Student: How does a binder cover a patch where greasy side chains lie among charged and polar ones? The target is the predicted bacterial DNA-binding transcriptional regulator AlpA, and the binder is a 92-residue helical minibinder.

Target sequence: MKTNQAVNDLSSEKLLPLDEVERRTGFKSSFIYKQIKNKAFPPPVKIGSSSRWRESEIQSWIGAQIKRLAAASEQTEKSHQNAGGL

Starting binder: DSSSEEATKRMLRFFEKVLKKQEKKLKGLKGPKAKYLKKKIRKNKKEVKRIMKSAGGKNEEIRQEERNKLFGNVVELNDEVEEFMKKKKKKQ

Predicted complex (target, then binder):
């Protein structure tokens, strides 16, 4: 039971510092923490006294925002935040 | 990389659509907050056009950075517009 969920926190997951989260989302930290308080942004993981974010959670959140913004548009056929993965 | 450039242009057009919709929601509304939001939207529409005109000669990292900046602005504006419209509904 415990083997697969605990492993998801491991070294294969890229952990982003706050400034990288700011860079990827285009937000300032004040807005990020506002969204966390509203339960609308992934909370950080604590590593000692440092706060870090899972890259997969940040990228998933970005995709979710694109879908929310696309309510009047048909941009959902490709989410395209990963188009640079070539 | 032409496929990445096309993806960037598609995303920029998407942002432009979102910005126009936000602007439309504010049409006819008055006051300093509405004026501030309309000005912020117009600034970002100009930025979309500027980036789109210069997209062909840039490397992927610069294009990604510009998309990220616009993304954050558009999401924040959407939240601010929704908050403003919510307060209008509360007043009946």
């Amino acid at each position: 039971m415990k083997t697969n969920q605990a492993v998801n926190d491991l070294s294969s997951e890229k952990l982003l510092p706050l400034d990288e989260v700011e860079r990827r989302t285009g937000f300032k930290s004040s807005f990020i923490y506002k969204q966390i308080k509203n339960k609308a942004f992934p909370p950080p993981v604590k590593i000692g006294s440092s706060s870090r974010w899972r890259e997969s959670e940040i990228q998933s959140w970005i995709g979710a925002q694109i879908k929310r913004l696309a309510a009047a548009s048909e941009q959902t056929e490709k989410s395209h935040q990963n188009a640079g993965g070539l | 990389d032409s496929s990445s450039e096309e993806a960037t242009k598609r995303m920029l057009r998407f942002f432009e659509k979102v910005l126009k919709k936000q602007e439309k929601k504010l049409k006819g509304l008055k006051g300093p907050k509405a004026k501030y939001l309309k000005k912020k939207i117009r600034k970002n529409k100009k930025e979309v056009k500027r980036i789109m005109k210069s997209a062909g000669g840039k490397n992927e990292e610069i294009r990604q950075e510009e998309r990220n900046k616009l993304f954050g602005n558009v999401v924040e504006l959407n939240d601010e517009v929704e908050e403003f419209m919510k307060k209008k509904k509360k007043k009946q």

Tutor: It has to bury nonpolar surface while leaving charges with water or a partner. All structures and outcomes here are computed, with no measured affinities behind them.

Student: What is the predicted effect of mutating binder Glu76 to Gln?

Tutor: Improvement. Both side chains, on helix 3, rest against target Phe31. A neutral amide may suit that ring better than a charge does. This mutant becomes the running best.

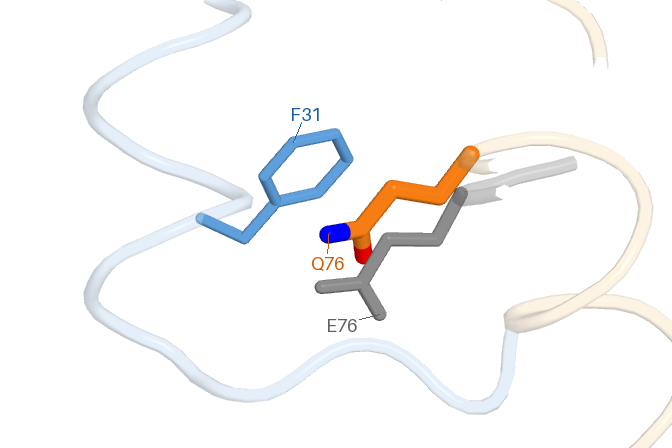
Glu76 to Gln beside target Phe31, with the old side chain gray, the new one orange and target residues blue. Throughout, dashed lines are the polar contacts of just the one model drawn; the description keeps to bonds found in a majority of the models.

Student: Do Asn68 to His and Phe71 to Tyr reduce the binder's hold?

Tutor: Yes, the predicted hold is greatly reduced. In the running best, helix 3's Asn68 hydrogen-bonds to the backbone of target Arg23, while Phe71 nestles among target Thr25, Trp61, Ile62, Gln65 and Ile66. The mutant cannot be placed reliably, and either mutation could be responsible.

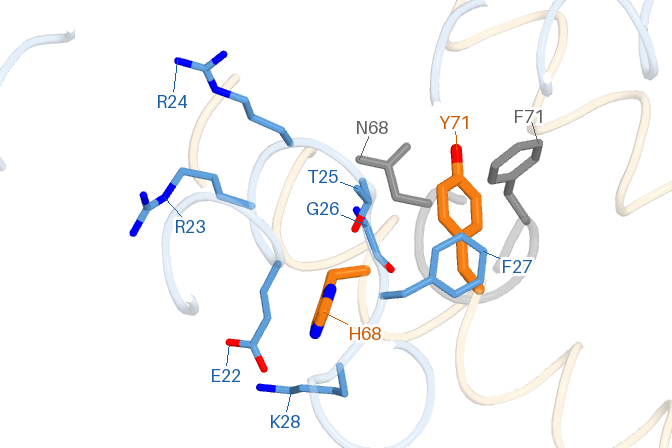
Asn68 to His and Phe71 to Tyr beside target residues Glu22 through Lys28.

Student: Is Met11 to Tyr with Phe14 to His a gain, a loss or neutral?

Tutor: A predicted loss. On helix 1, Tyr11 trades target Gly85 for Ile66. Phe14 covers target Ile66, Leu69 and Ala70, whereas His14 only grazes target Ser73, and binder Val74 also loses target Leu69. The more polar ring probably suits this greasy stretch poorly.

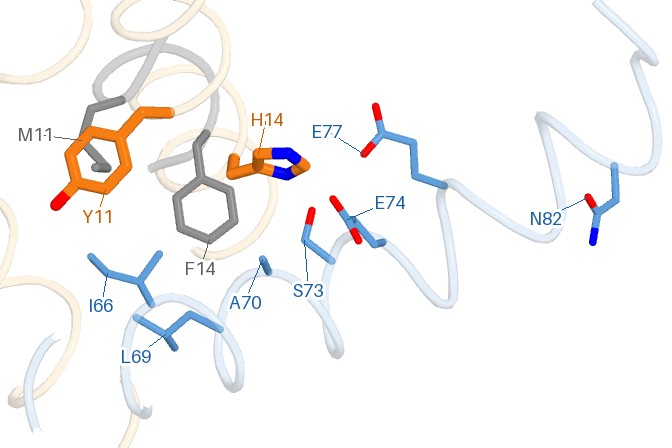
Met11 to Tyr and Phe14 to His near target Ile66, Leu69, Ala70 and Ser73.

Student: Do Met11 to Trp and Phe71 to Met favor binding or disfavor it?

Tutor: They strongly disfavor it, as modelled. No dependable pose emerges, so the new contacts are unknown. Removing the ring from the pocket by target Trp61 is a plausible cause, but bulky Trp11 may contribute.

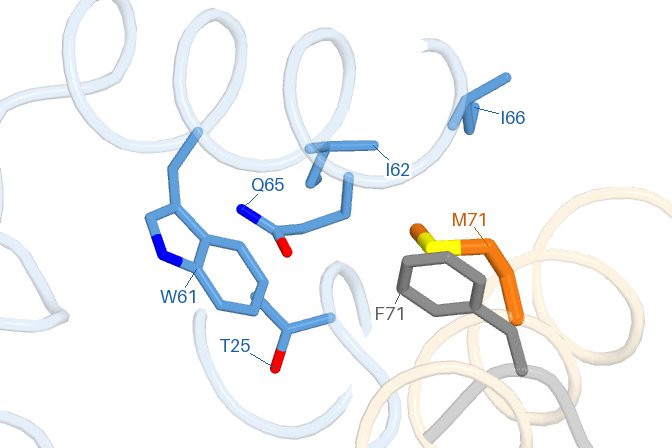
Phe71 to Met with target Thr25, Trp61, Ile62, Gln65 and Ile66.

Student: Is Lys24 to Leu a gain or a loss?

Tutor: Seemingly neither; the prediction is a wash. Neither side chain at this helix 1 position keeps a steady contact with the target. The running best still carries only Gln76.

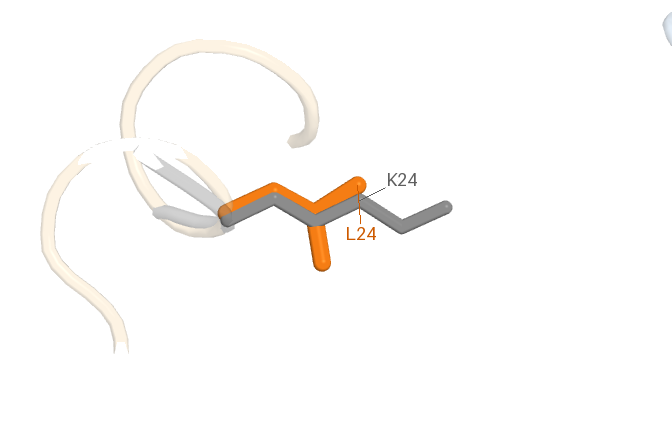
Lys24 to Leu, with the old binder laid onto the new pose and no target residue near enough to draw.

Student: Would Lys21 to Ala with Asn78 to Gln strengthen, weaken or preserve binding?

Tutor: Strengthen it, by the computed estimate. Lys21 on helix 1 only brushes target Ala72 and Ser73, while Ala21 sits against target Ser73 and Thr76, perhaps because a small side chain allows a closer fit. On helix 3, the longer Gln78 keeps target Leu69 and reaches Arg68, which also gains a salt bridge from binder Glu82. Both mutations carry forward and share the credit.

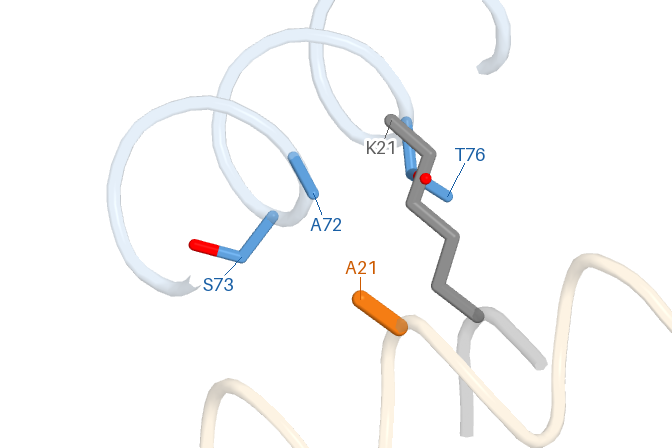
Lys21 to Ala beside target Ala72, Ser73 and Thr76.

Student: Briefly, what follows from Lys17 to Leu, Lys25 to Arg, Val75 to Ile and Glu82 to Leu?

Tutor: A steep predicted decline. Binder positions 17 and 25 only skim the target before and after. Ile75 keeps target Phe27 and Gln65 and adds Leu69, but target Arg68 loses both the Glu82 salt bridge and its contact with Gln78. That may contribute, though the four mutations cannot be separated.

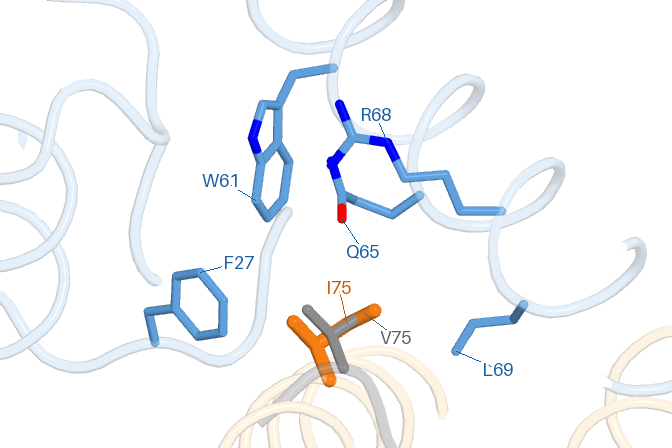
Val75 to Ile among target Phe27, Trp61, Gln65, Arg68 and Leu69.

Student: Does Lys24 to Leu loosen the hold of the current running best?

Tutor: No, the predicted hold is about the same. Lys24 now touches target Thr76 and forms a salt bridge with Glu77, whereas Leu24 lies against target Thr76 and His80. Packing seems to offset the lost charge pair, and lysine stays.

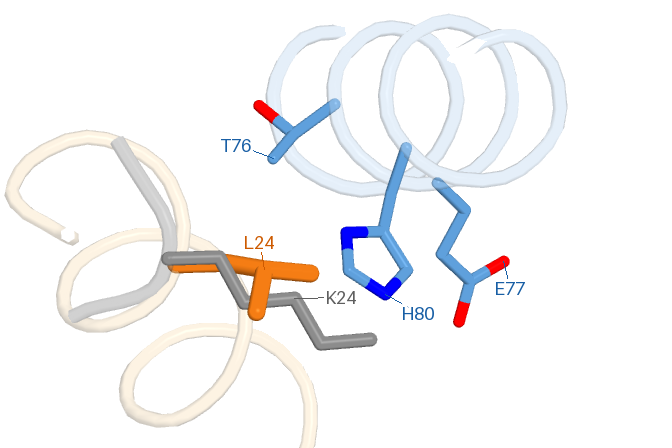
Lys24 to Leu near target Thr76, Glu77 and His80.

Student: How would you label Lys35 to Arg, Lys39 to Arg, Asp79 to Gln and Glu82 to Asp?

Tutor: Neutral in the prediction, so none is kept. Positions 35 and 39, on helix 2, make no lasting target contact. Target Arg68 loses its salt bridges to binder Asp79 and Glu82 and its contact with Gln78, while Gln79 hydrogen-bonds to target Gln35. Either that bond compensates or the bridges are worth less than they appear.

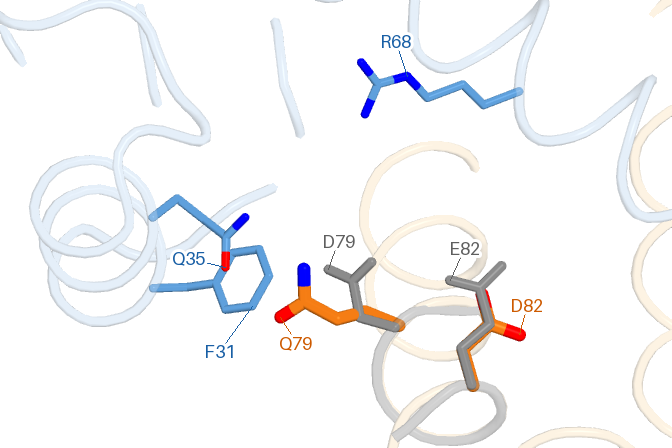
Asp79 to Gln and Glu82 to Asp near target Phe31, Gln35 and Arg68.

Student: Do Lys24 to Trp and Phe71 to Ile favor binding or disfavor it?

Tutor: They are predicted to disfavor it heavily. Trp24 meets target Thr76 and His80, and binder Lys17 takes over the bridge to target Glu77. Ile71, however, retains only a faint touch on target Thr25. A shorter, branched side chain probably cannot fill the ring's pocket.

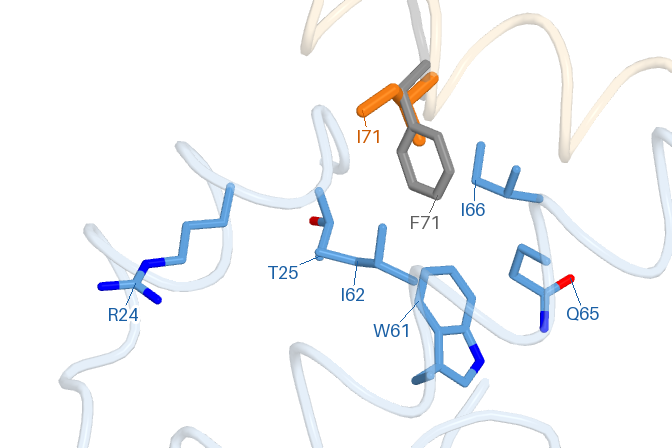
Phe71 to Ile with target Thr25, Trp61, Ile62, Gln65 and Ile66.

Student: Gain or loss for Phe14 to Tyr, Ala21 to Asn, Lys24 to Gln and Phe71 to Thr?

Tutor: Seemingly a large loss in modelled binding. Four contacting residues change, including both phenylalanines that meet target Ile66. With no trustworthy pose, the cause cannot be narrowed further.

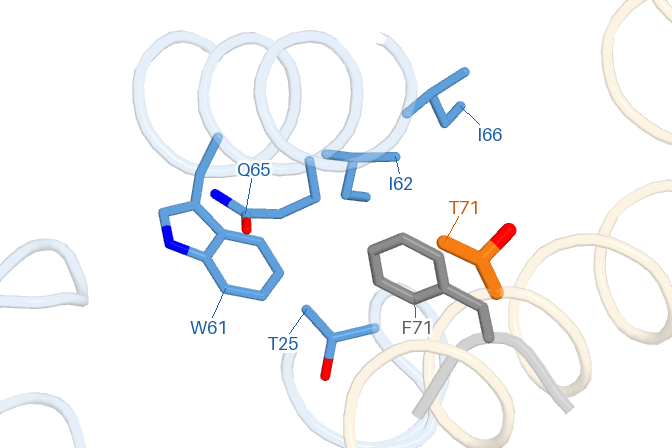
Phe71 to Thr with target Thr25, Trp61, Ile62, Gln65 and Ile66.

Student: What is your estimate for Lys17 to Arg, Lys24 to Leu, Glu65 to Asp and Asp79 to Asn?

Tutor: They strengthen predicted binding. Where Lys17 only grazes target Ser73, Arg17 forms a salt bridge with target Glu77, possibly covering for Lys24 as Leu24 takes up target Thr76 and His80. On helix 3, Asp65 pairs with target Arg23, where Glu65 has no steady partner, and Asn79 replaces a salt bridge to target Arg68 with a hydrogen bond. Binder Lys25 also settles on target Thr76. All four mutations join the running best.

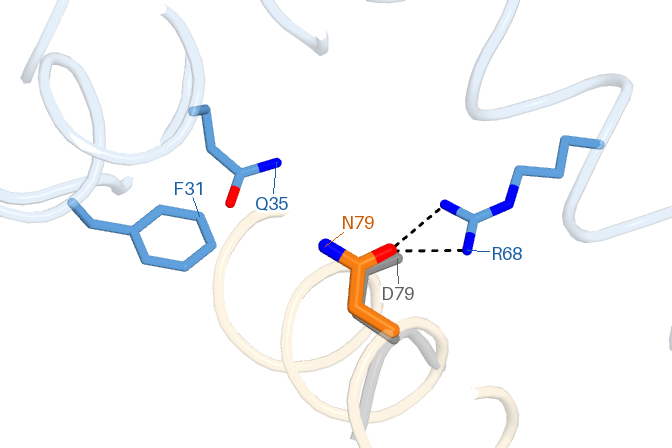
Asp79 to Asn near target Phe31, Gln35 and Arg68.

Student: Sum up the effect of Arg17 to Phe, Val18 to Arg, Asn79 to Phe and Glu82 to Leu.

Tutor: A sharp predicted decline. Phe17 still touches target Glu77 but cannot pair with its charge, and Arg18 puts a charged side chain by greasy target Leu69. Phe79 turns to target Phe31 and Leu82 disengages, costing target Arg68 two polar partners. The pose shifts: binder Phe15 gains target Leu69, but Phe14 loses target Ile66 and Ala21 loses its contacts.

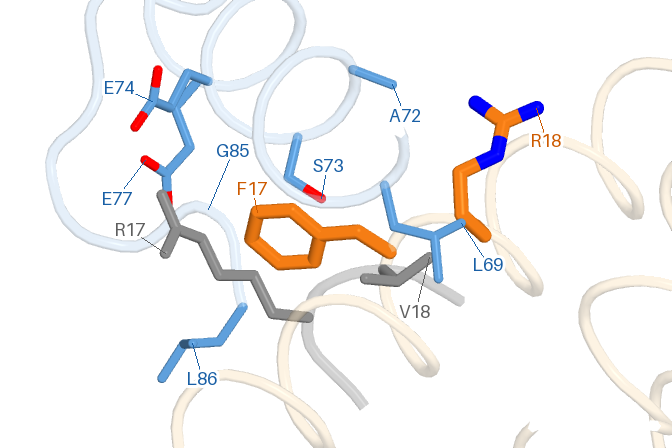
Arg17 to Phe and Val18 to Arg near target Leu69, Ser73 and Glu77.

Student: Do Arg17 to Leu, Lys25 to Leu, Val75 to Leu and Asn79 to Thr reduce the hold?

Tutor: Yes, the expected hold is reduced. Leu25 keeps target Thr76, and Leu75 adds target Trp61 and Leu69. But the bridge to target Glu77 and the hydrogen bond to target Arg68 disappear, and binder Asn68 and Gln78 lose some packing. Extra nonpolar contact apparently does not repay those losses.

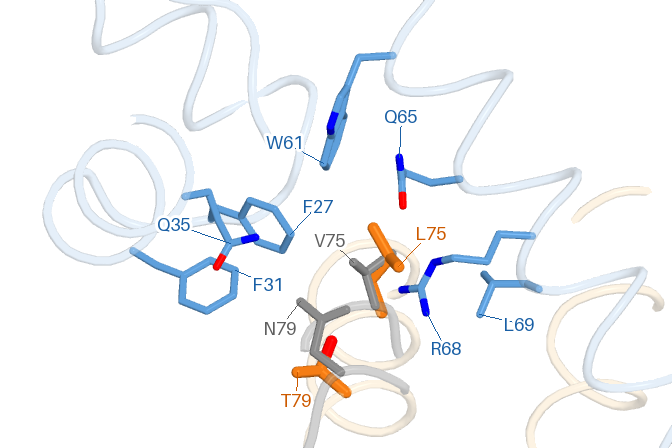
Val75 to Leu and Asn79 to Thr near target Phe27, Trp61, Arg68 and Leu69.

Student: Gain, loss or neutral for Arg17 to Thr with Phe71 to Tyr?

Tutor: A large predicted loss. Tyr71 stays in the pocket and hydrogen-bonds to the backbone of target Ile62, but loses target Ile66. Thr17 gives up the bridge to target Glu77, and binder Asp65 loses its bridge to target Arg23. The hydroxyl may disturb how helix 3 sits, though Thr17 could share the blame.

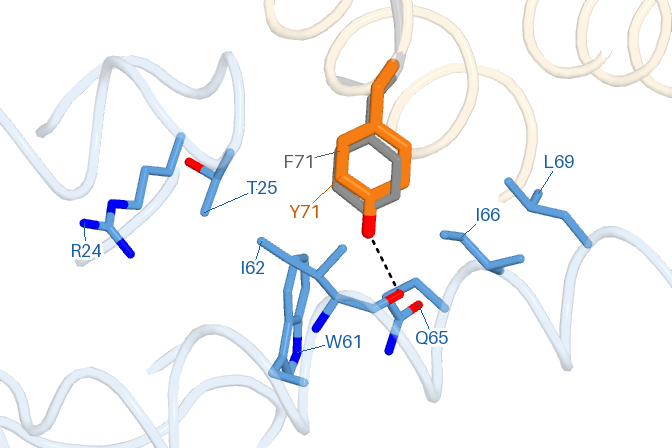
Phe71 to Tyr among target Thr25, Trp61, Ile62, Gln65 and Ile66.

Student: Does Gln76 to Trp favor binding or disfavor it?

Tutor: Neither, the prediction suggests. Gln76 now touches target Phe27 and Phe31, while Trp76 touches only the latter. The large ring brings no evident benefit, so glutamine stays.

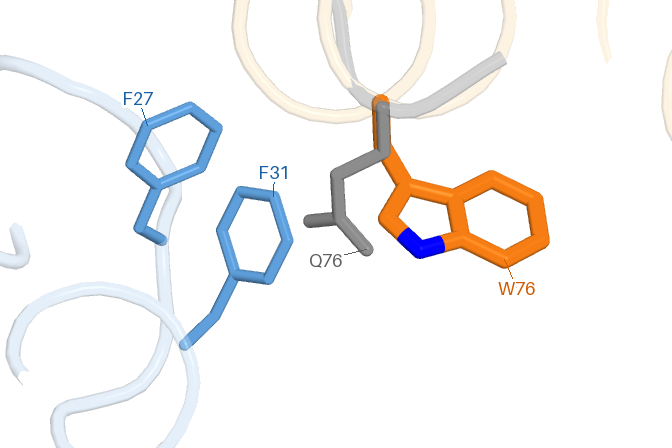
Gln76 to Trp beside target Phe27 and Phe31.

Student: Which design is best overall?

Tutor: The one carrying Lys17 to Arg, Lys21 to Ala, Lys24 to Leu, Glu65 to Asp, Glu76 to Gln, Asn78 to Gln and Asp79 to Asn. It is predicted to bind far better than the start, with a confidently modelled interface.

Its sequence: DSSSEEATKRMLRFFERVLKAQELKLKGLKGPKAKYLKKKIRKNKKEVKRIMKSAGGKNEEIRQDERNKLFGNVVQLQNEVEEFMKKKKKKQ

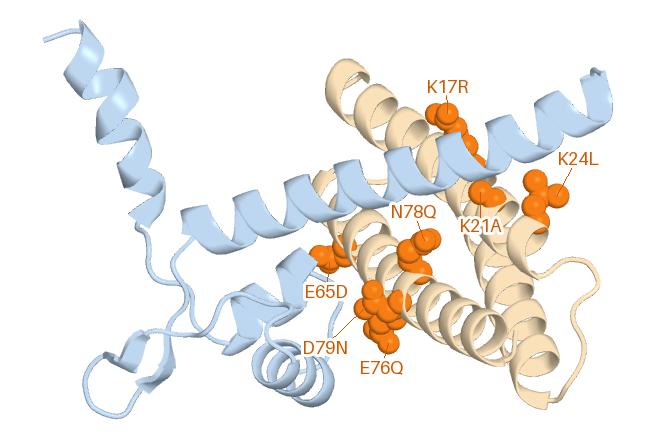
The whole final complex, with the target pale blue, the binder pale orange and side chains that differ from the start as orange spheres.

Student: So what does this target want from a binder?

Tutor: The predictions favor a nonpolar center: Phe71 in the pocket by target Trp61, Phe14 across target Ile66 and Leu69, and valines at 18, 74 and 75 alongside. Binder Asn68 and Gly72 hydrogen-bond to the target's backbone.

Around that center, they favor small Ala21, neutral amides at 76, 78 and 79, and complementary charges, with binder Arg17, Asp65 and Glu82 facing target Glu77, Arg23 and Arg68 respectively. Position 24 accepts lysine or leucine.

They disfavor replacing Phe14 or Phe71, or swapping the polar partners at 17, 79 and 82 for greasy side chains. Those mutations always come with others, so these cautions rest on a recurring pattern rather than isolated effects.